# A minibinder against the DsbD N-terminal domain

The starting design is a 71-residue minibinder that lays its first strand alongside a strand of the target, joined by backbone hydrogen bonds. Its first helix rests on the target's strands, and its third helix meets the neighboring loops. The target is a Flavobacteriales protein containing the N-terminal domain of the thiol:disulfide interchange protein DsbD.

Target sequence: MKSFYSIIYLFIYQVSFSQHPVNWTINYSPQKKIVIFNATIDSNWHLYAVNVPFPNEGPLPTIIEFEKQKNYLLKGKVLQERPITKYDKGFGTKVAYYKNKTSFYQKIKPLKSSFEISGVVKYMVCDNSQCLALEKEFNMAFNHQD

Starting binder sequence: MEFKFRFSYQWFLSNYYSQDEKTKEELAEKLIEKSKEFIESKGGEYYYENGNYIFSFDRKYAKEFLRLLRQ

A model of the two together, with the target as the first chain:
């Protein structure tokens, strides 16, 4: 009665890690008529802004693209919170980014009581040694009662 | 110093989202091939893992690489 052994789980010590350093929560406020893009950013990572000092140089900015709008219009540009700005030696340019959390805002004008807000957030997030180019799709259906 | 850029295949497709699916794939693959050629020309490496292209190269080429991706 002895050898019992034991399931030896071969722990493969692979740090198998899914690199999703930004968690998005995307909502619509019917009262304010604003789509709100909330980003929660993991420690040691930073997310680049929508409006950056030199958009054709350096890290890729955040781009929020809306699908062809039926029954609503976009009002103005995407609004952002005040980012951290500094010169980045690695990219050789001034950059604008966020740590921990931020929000972006898109005002809309509904044209009908029923509409669908969809699109994609394309973004770049970096730590000290790597950058990820990722995307977050969104789709929200809204139906106001007459 | 070595630096890594990680791009999902879906990110490459997203550059051409207004095209039909076949054209989107063709254009994305062309950009991927241009990226590979650039990285190799600078002594870097690339590989594909779990739906992502990883490009490793000397950080001094990062600005030029990002410009290529904006085309």
């Amino acid at each position: 009665m002895k050898s019992f052994y034991s399931i030896i789980y071969l722990f493969i010590y692979q740090v198998s890690f899914s690199q999703h350093p930004v968690n998005w929560t995307i909502n619509y406020s019917p009262q304010k008529k604003i789509v709100i893009f909330n980003a929660t950013i993991d420690s040691n990572w930073h997310l680049y802004a929508v409006n950056v000092p030199f958009p054709n140089e350096g890290p890729l900015p955040t781009i929020i693209e809306f699908e062809k709008q039926k029954n609503y219009l976009l009002k103005g540009k995407v609004l952002q919170e005040r980012p951290i700005t500094k010169y980045d030696k690695g990219f050789g340019t001034k950059v604008a980014y966020y740590k921990n959390k931020t929000s972006f805002y898109q005002k809309i004008k509904p044209l009908k009581s029923s509409f669908e807000i969809s699109g994609v957030v394309k973004y770049m997030v970096c730590d000290n040694s790597q950058c990820l180019a990722l995307e977050k799709e969104f789709n929200m259906a809204f139906n106001h009662q007459d | 110093m070595e630096f890594k850029f990680r791009f999902s295949y879906q990110w490459f497709l997203s550059n051409y989202y207004s095209q039909d699916e076949k054209t989107k794939e063709e254009l994305a693959e062309k950009l991927i091939e241009k990226s590979k050629e650039f990285i190799e020309s600078k002594g870097g490496e690339y590989y594909y893992e779990n739906g992502n292209y990883i490009f490793s190269f000397d950080r001094k080429y990062a600005k030029e690489f990002l410009r290529l991706l904006r085309q």

All structures and effects on binding described here are computed predictions, not laboratory measurements. Each mutant is compared with its parent, the best design up to that point. Target residues are always identified as such, and all others belong to the binder.

## The paired strand and the first helix with its adjoining loop

F5, on the first strand, rests against target residues F91, M124 and C131. Could you tell me whether F to I at position 5 improves the predicted affinity?

No, predicted affinity is steady, and the parent stays. I5 touches only target C131, while F7 loses contact with target M124 and L66 with target L60. The aromatic ring appears dispensable, at least when another hydrophobic side chain replaces it.

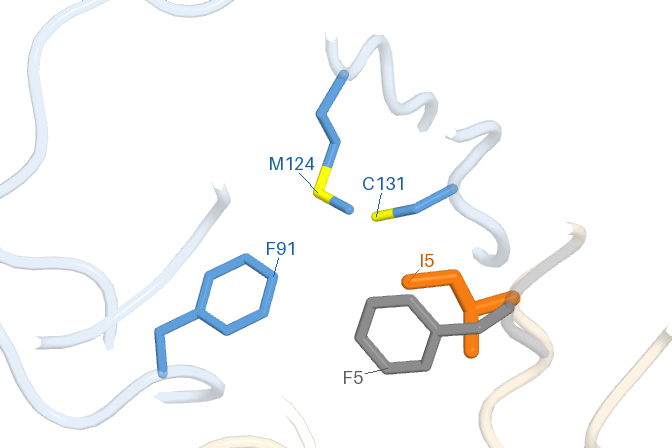
F to I at position 5, with the old side chain in gray, the new one in orange, and target residues F91, M124 and C131 in blue. Here and below, any dashes link polar atoms that lie close in one sampled model; the text counts only contacts that most of the models share.

Y17 sits in a loop and only grazes target E65 and F66. Does predicted binding survive Y to R at position 17 intact?

Yes, and it is predicted to improve, so this mutant becomes the parent. R17 forms a salt bridge with target E67 and lies against target V120. Arginine probably suits this acidic patch because its positive tip can reach a carboxylate while its long stem covers a nonpolar neighbor.

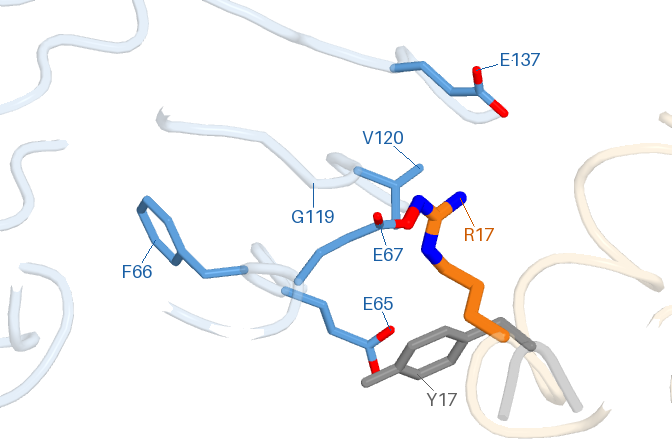
Y to R at position 17, with target E65, F66, E67, V120 and E137.

On the first helix, Q10 touches target E135, and W11 lies against target L60, A133 and L134. Is the mutant with Q to R at position 10 and W to M at position 11 predicted to strengthen or weaken binding?

It is predicted to weaken binding greatly, and neither mutation is kept. R10 makes salt bridges with target E135 and E137. M11 still touches target A133 but exchanges target L60 and L134 for target K122 and Y123, and R17, L66 and R70 also lose contacts. Removing the broad tryptophan ring from a hydrophobic surface is the likelier cause, although the pairing leaves this uncertain.

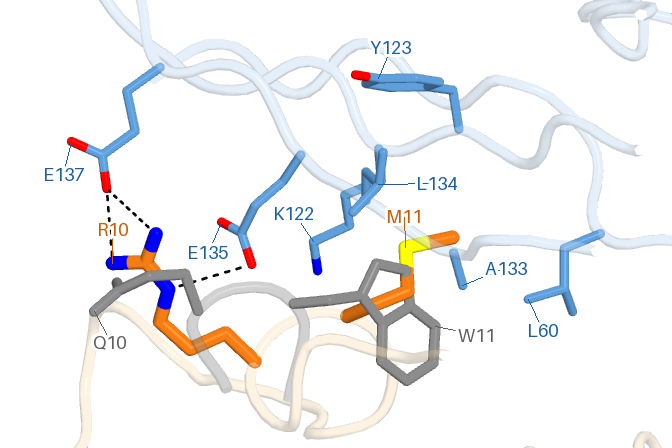
Q to R at position 10 and W to M at position 11, with target L60, K122, Y123, A133, L134, E135 and E137.

Back on the strand, F7 contacts target L60, M124 and A133. Would you say that F to V at position 7 improves the computed affinity?

Yes, computed affinity improves, and V7 is carried forward. Valine touches only target A133. Nearby, F5 leaves target F91 for target L132 and A133, and K63 picks up target F91. The branched valine favors strand geometry, and its smaller size may let its neighbors settle better.

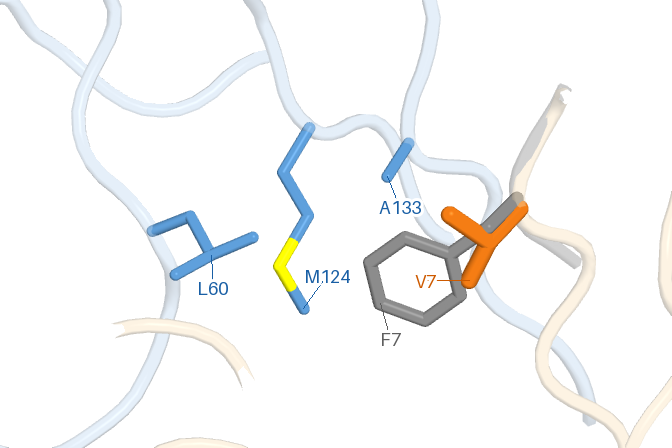
F to V at position 7, with target L60, M124 and A133.

K4 makes backbone hydrogen bonds with target S129 and C131. R17 now forms salt bridges with target E67 and E137 and touches target V120. Does modelled binding survive K to I at position 4 together with R to H at position 17?

No, it weakens in the model, so the parent stands. I4 keeps the backbone bonds and adds contact with target Q130. H17 hydrogen-bonds to target E65 but lacks the arginine's salt bridges, and R67 loses its own to target E57. A shorter, mostly neutral histidine plausibly serves the acidic patch less well, though I4 could share the blame.

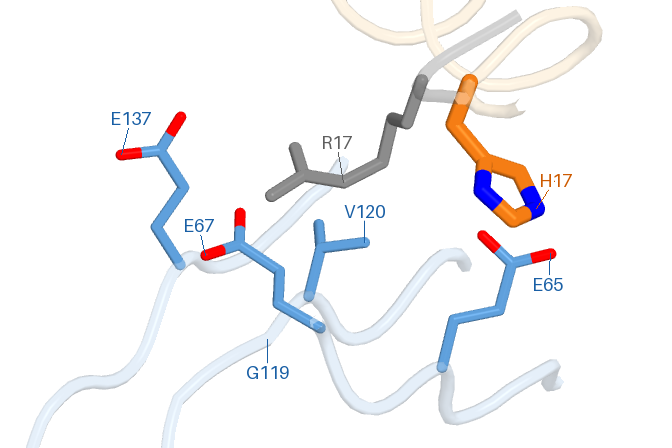
R to H at position 17, with target E65, E67, V120 and E137.

The backbone of S8 hydrogen-bonds to that of target A133, while R17 pairs with target E67 and E137. Are S to P at position 8 and R to E at position 17, made together, predicted to strengthen or weaken binding?

They are predicted to weaken it greatly, and both are discarded. P8 touches target A133 without the hydrogen bond, E17 finds no lasting partner, and F5 and V7 lose contacts along the target strand. Proline has no backbone NH to donate, and glutamate brings negative charge to an acidic surface. Either or both could account for the drop.

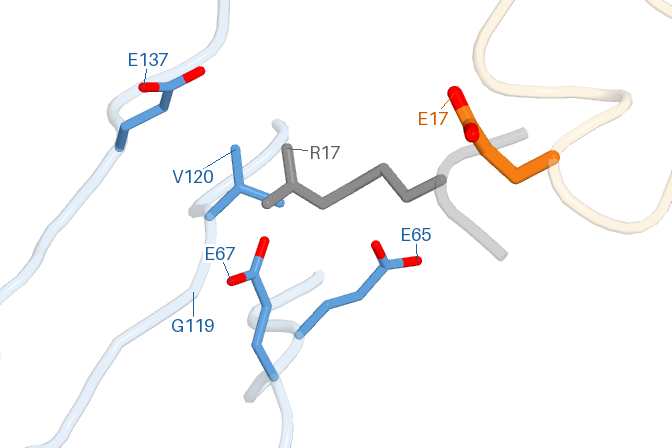
R to E at position 17, with target E65, E67, V120 and E137.

K4 holds target S129 and C131 through its backbone. Can you tell whether T in its place, K to T at position 4, improves the predicted affinity?

No, predicted affinity holds steady, and K4 stays. T4 makes the same hydrogen bonds, which suggests that the main chain does the work here.

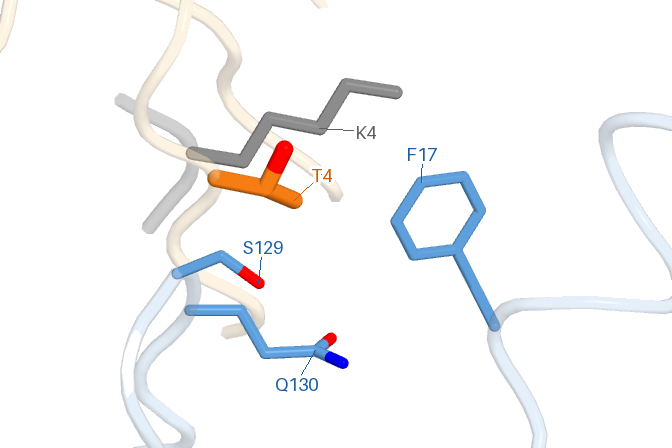
K to T at position 4, with target F17, S129 and Q130.

R6 hydrogen-bonds to target Q19, pairs its backbone with target C131 and A133, and leans on target L132. Q10 touches target E135. Does predicted binding come through R to T at position 6 and Q to R at position 10 intact?

Yes, and the prediction improves, so both mutations enter the parent. T6 gives up target Q19 but keeps the other contacts, while R10 adds salt bridges with target E135 and E137. Threonine's preference for strands and arginine's complementary charge may each help, but their effects cannot be separated. Since R10 is tolerated here, the earlier large loss points more firmly to the removal of W11.

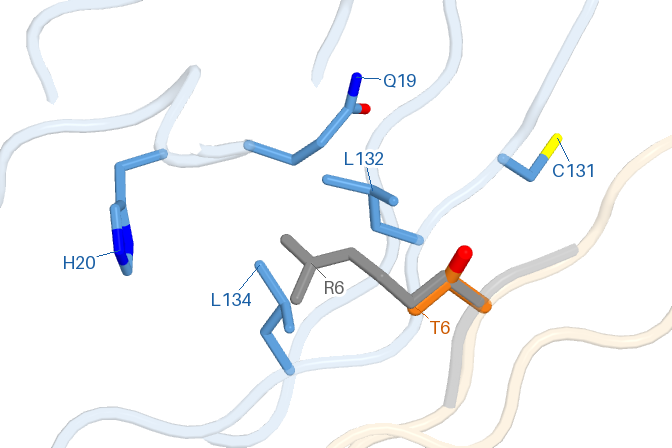
R to T at position 6, with target Q19, H20, C131, L132 and L134.

S14, on the first helix, sits against target K122. Is S to A at position 14 predicted to strengthen or weaken binding?

Neither; predicted binding stays about the same, and S14 remains. Alanine touches target K122 too, so the serine hydroxyl seems to add little.

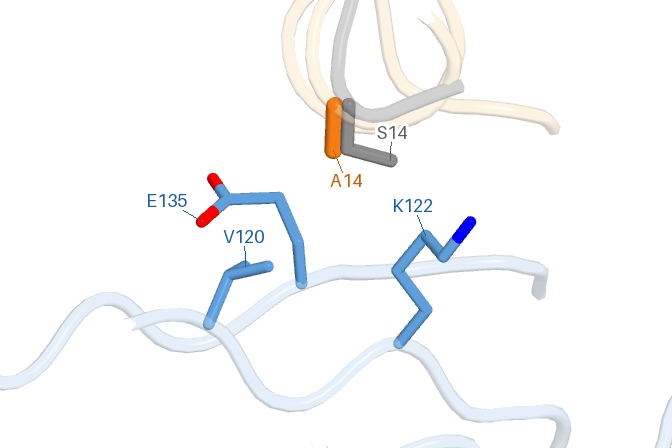
S to A at position 14, with target V120, K122 and E135.

## The paired strand and the third helix

In this parent, K4 touches target Q130 and shares a backbone hydrogen bond with target C131. N50, in a loop, has no stable contact with the target. Might K to T at position 4 with N to D at position 50 improve the expected affinity?

No, expected affinity is steady, and neither is adopted. T4 keeps the backbone bond but loses target Q130, and D50 is no more engaged than the asparagine. Neither side chain appears to bear much load.

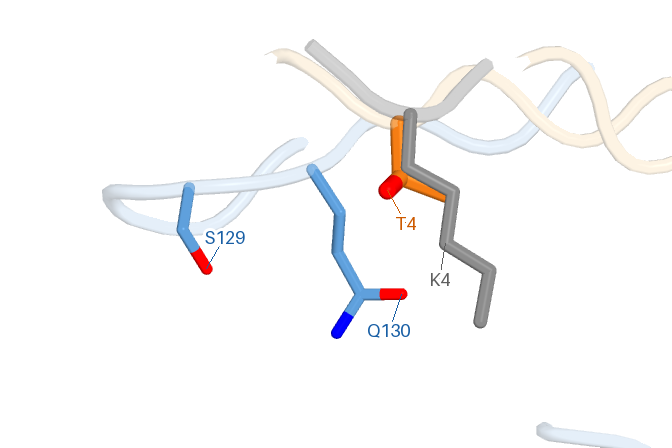
K to T at position 4, with target S129 and Q130.

R59, on the third helix, only brushes target G90 and F91. Does computed binding survive R to M at position 59?

Yes, computed binding is intact, though no better, and the parent is retained. M59 settles against those same target residues, as a flexible nonpolar chain can. The contacts do not explain why this brings no gain.

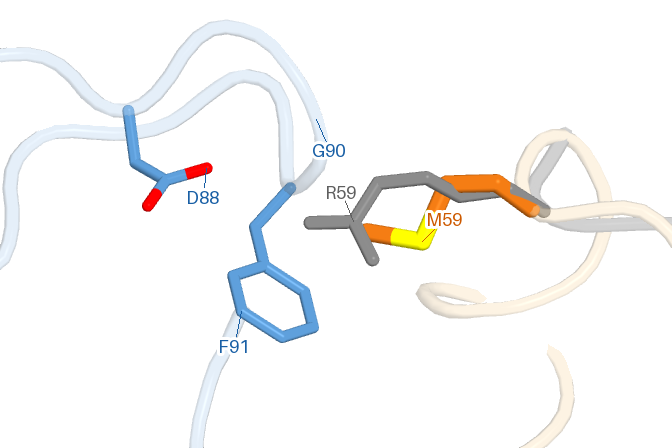
R to M at position 59, with target D88, G90 and F91.

K4 still touches target Q130 and bonds to the backbone of target C131. Is K to T at position 4, made alone in this parent, predicted to strengthen or weaken binding?

Neither; the prediction hardly moves, and the lysine is kept. T4 loses the contact with target Q130 and makes backbone bonds with target S129 and C131. Strand pairing again seems to matter more than the side chain.

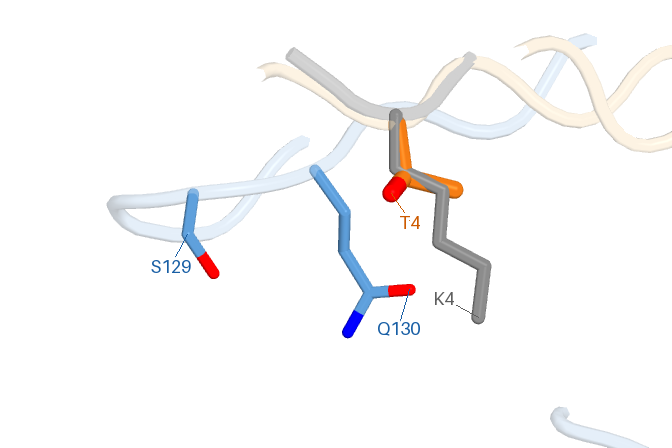
K to T at position 4, beside target S129 and Q130.

Starting from those same lysine contacts with target Q130 and C131, could you say whether K to R at position 4 improves the modelled affinity?

No, modelled affinity is steady, and the parent is unchanged. R4 reproduces the lysine's contacts, as is reasonable for another long, positive side chain at a seemingly tolerant position.

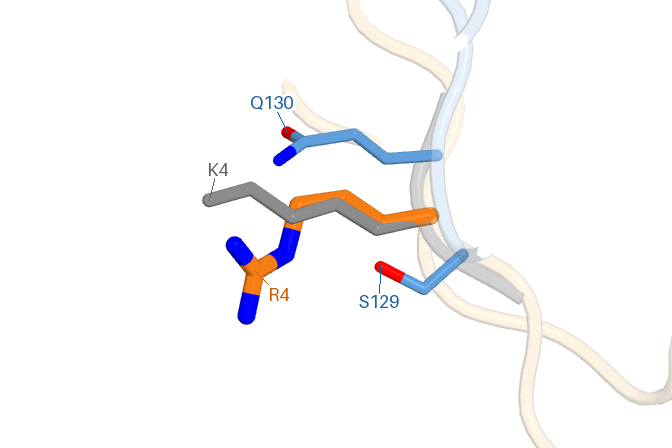
K to R at position 4, with target S129 and Q130.

V7 touches only target A133. Does predicted binding survive V to F at position 7 intact?

No, it is predicted to weaken, so V7 stays. F7 reaches target L60 and M124 again, but F5 shifts from target A133 back to target F91, and L66 loses target M124. The reversal agrees with the earlier result at this position and suggests that the ring makes its contacts at its neighbors' expense.

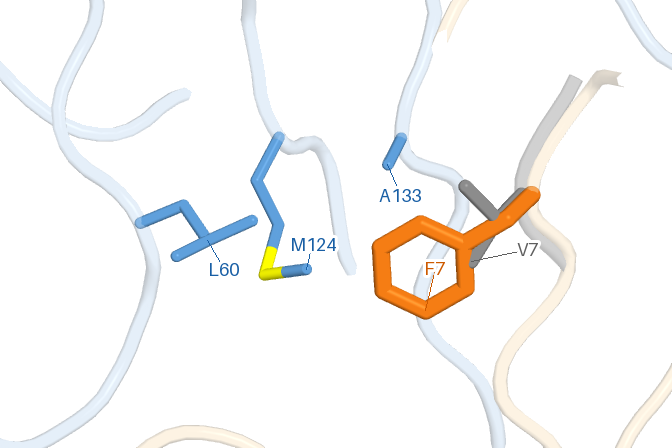
V to F at position 7, with target L60, M124 and A133.

L66, on the third helix, nestles among target G58, L60, F91 and M124. Is L to A at position 66 predicted to strengthen or weaken binding?

Neither; predicted binding is about the same, and L66 is retained. A66 only skims target G58, L60 and F91, and F5 loses target A133. However, L69 now meets target L60, and K4 gains a backbone bond with target S129. These adjustments may make up for the missing leucine.

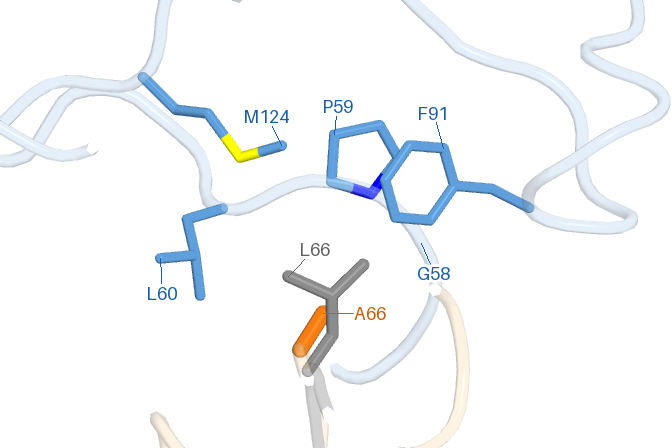
L to A at position 66, with target G58, L60, F91 and M124.

R10 forms salt bridges with target E135 and E137. R70 hydrogen-bonds to the backbone of target P55, E57, G58 and P59, and lies against target N56, E57 and L60. Would R to G at position 10 with R to K at position 70 improve the predicted affinity?

No, predicted affinity is steady, and both arginines stay. G10 scarcely reaches target E135, while K70 keeps the bonds to target P55, E57 and G58 and the contact with target L60. S8 and the backbone of W11 gain hydrogen bonds to target E135, and K63 forms a salt bridge with target E57. These may compensate, and the R10 salt bridges do not appear essential.

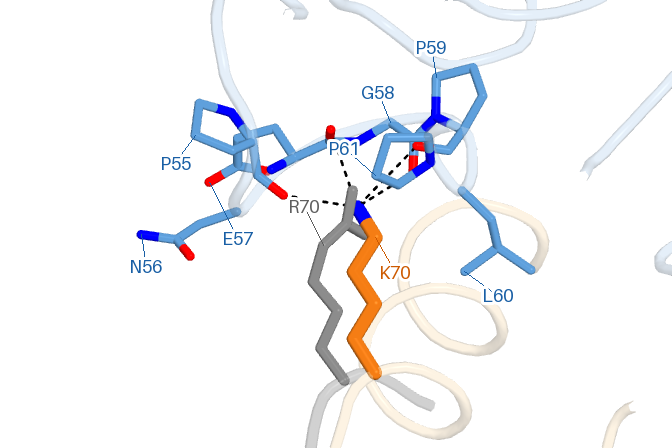
R to K at position 70, with the target loop from P55 to P61.

## The whole interface

The best design carries R to T at position 6, F to V at position 7, Q to R at position 10 and Y to R at position 17. It is predicted to bind far better than the starting design, and its interface is modelled with confidence.

Final binder sequence: MEFKFTVSYRWFLSNYRSQDEKTKEELAEKLIEKSKEFIESKGGEYYYENGNYIFSFDRKYAKEFLRLLRQ

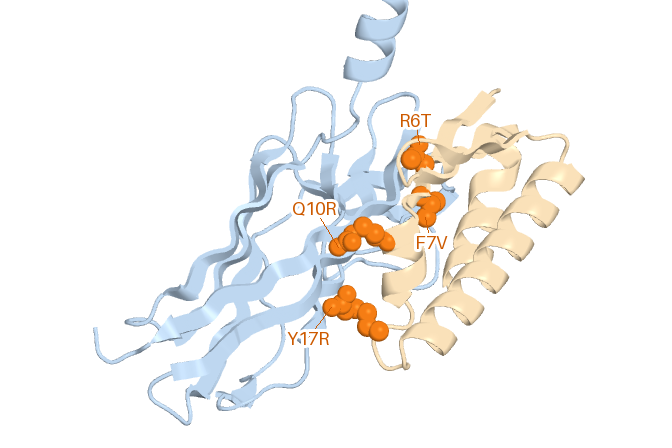
The final complex, with the target in pale blue, the binder in pale orange, and side chains that differ from the start as orange spheres.

The predictions favor a binder whose backbone at positions 4, 6 and 8 pairs with the target strand at C131 and A133. Position 4 accepts lysine, threonine or arginine, and threonine works at position 6, but proline at position 8 is suspect. The hydrophobic side chains need the right size: phenylalanine or isoleucine at position 5, a compact valine rather than phenylalanine at position 7, and probably the large tryptophan at position 11. Serine or alanine suffices at position 14.

At the target's acidic patch around E67, E135 and E137, the predictions favor positive charge, most clearly arginine at position 17, with weaker evidence at position 10. On the third helix, arginine or lysine at position 70 can donate hydrogen bonds to the target's loop backbone, while positions 59 and 66 tolerate the replacements tried. The clearest thing to avoid is a bulky ring at position 7. Replacing W11, interrupting the strand with proline, and putting histidine or glutamate at position 17 also look unfavorable, though each is seen only alongside a second mutation.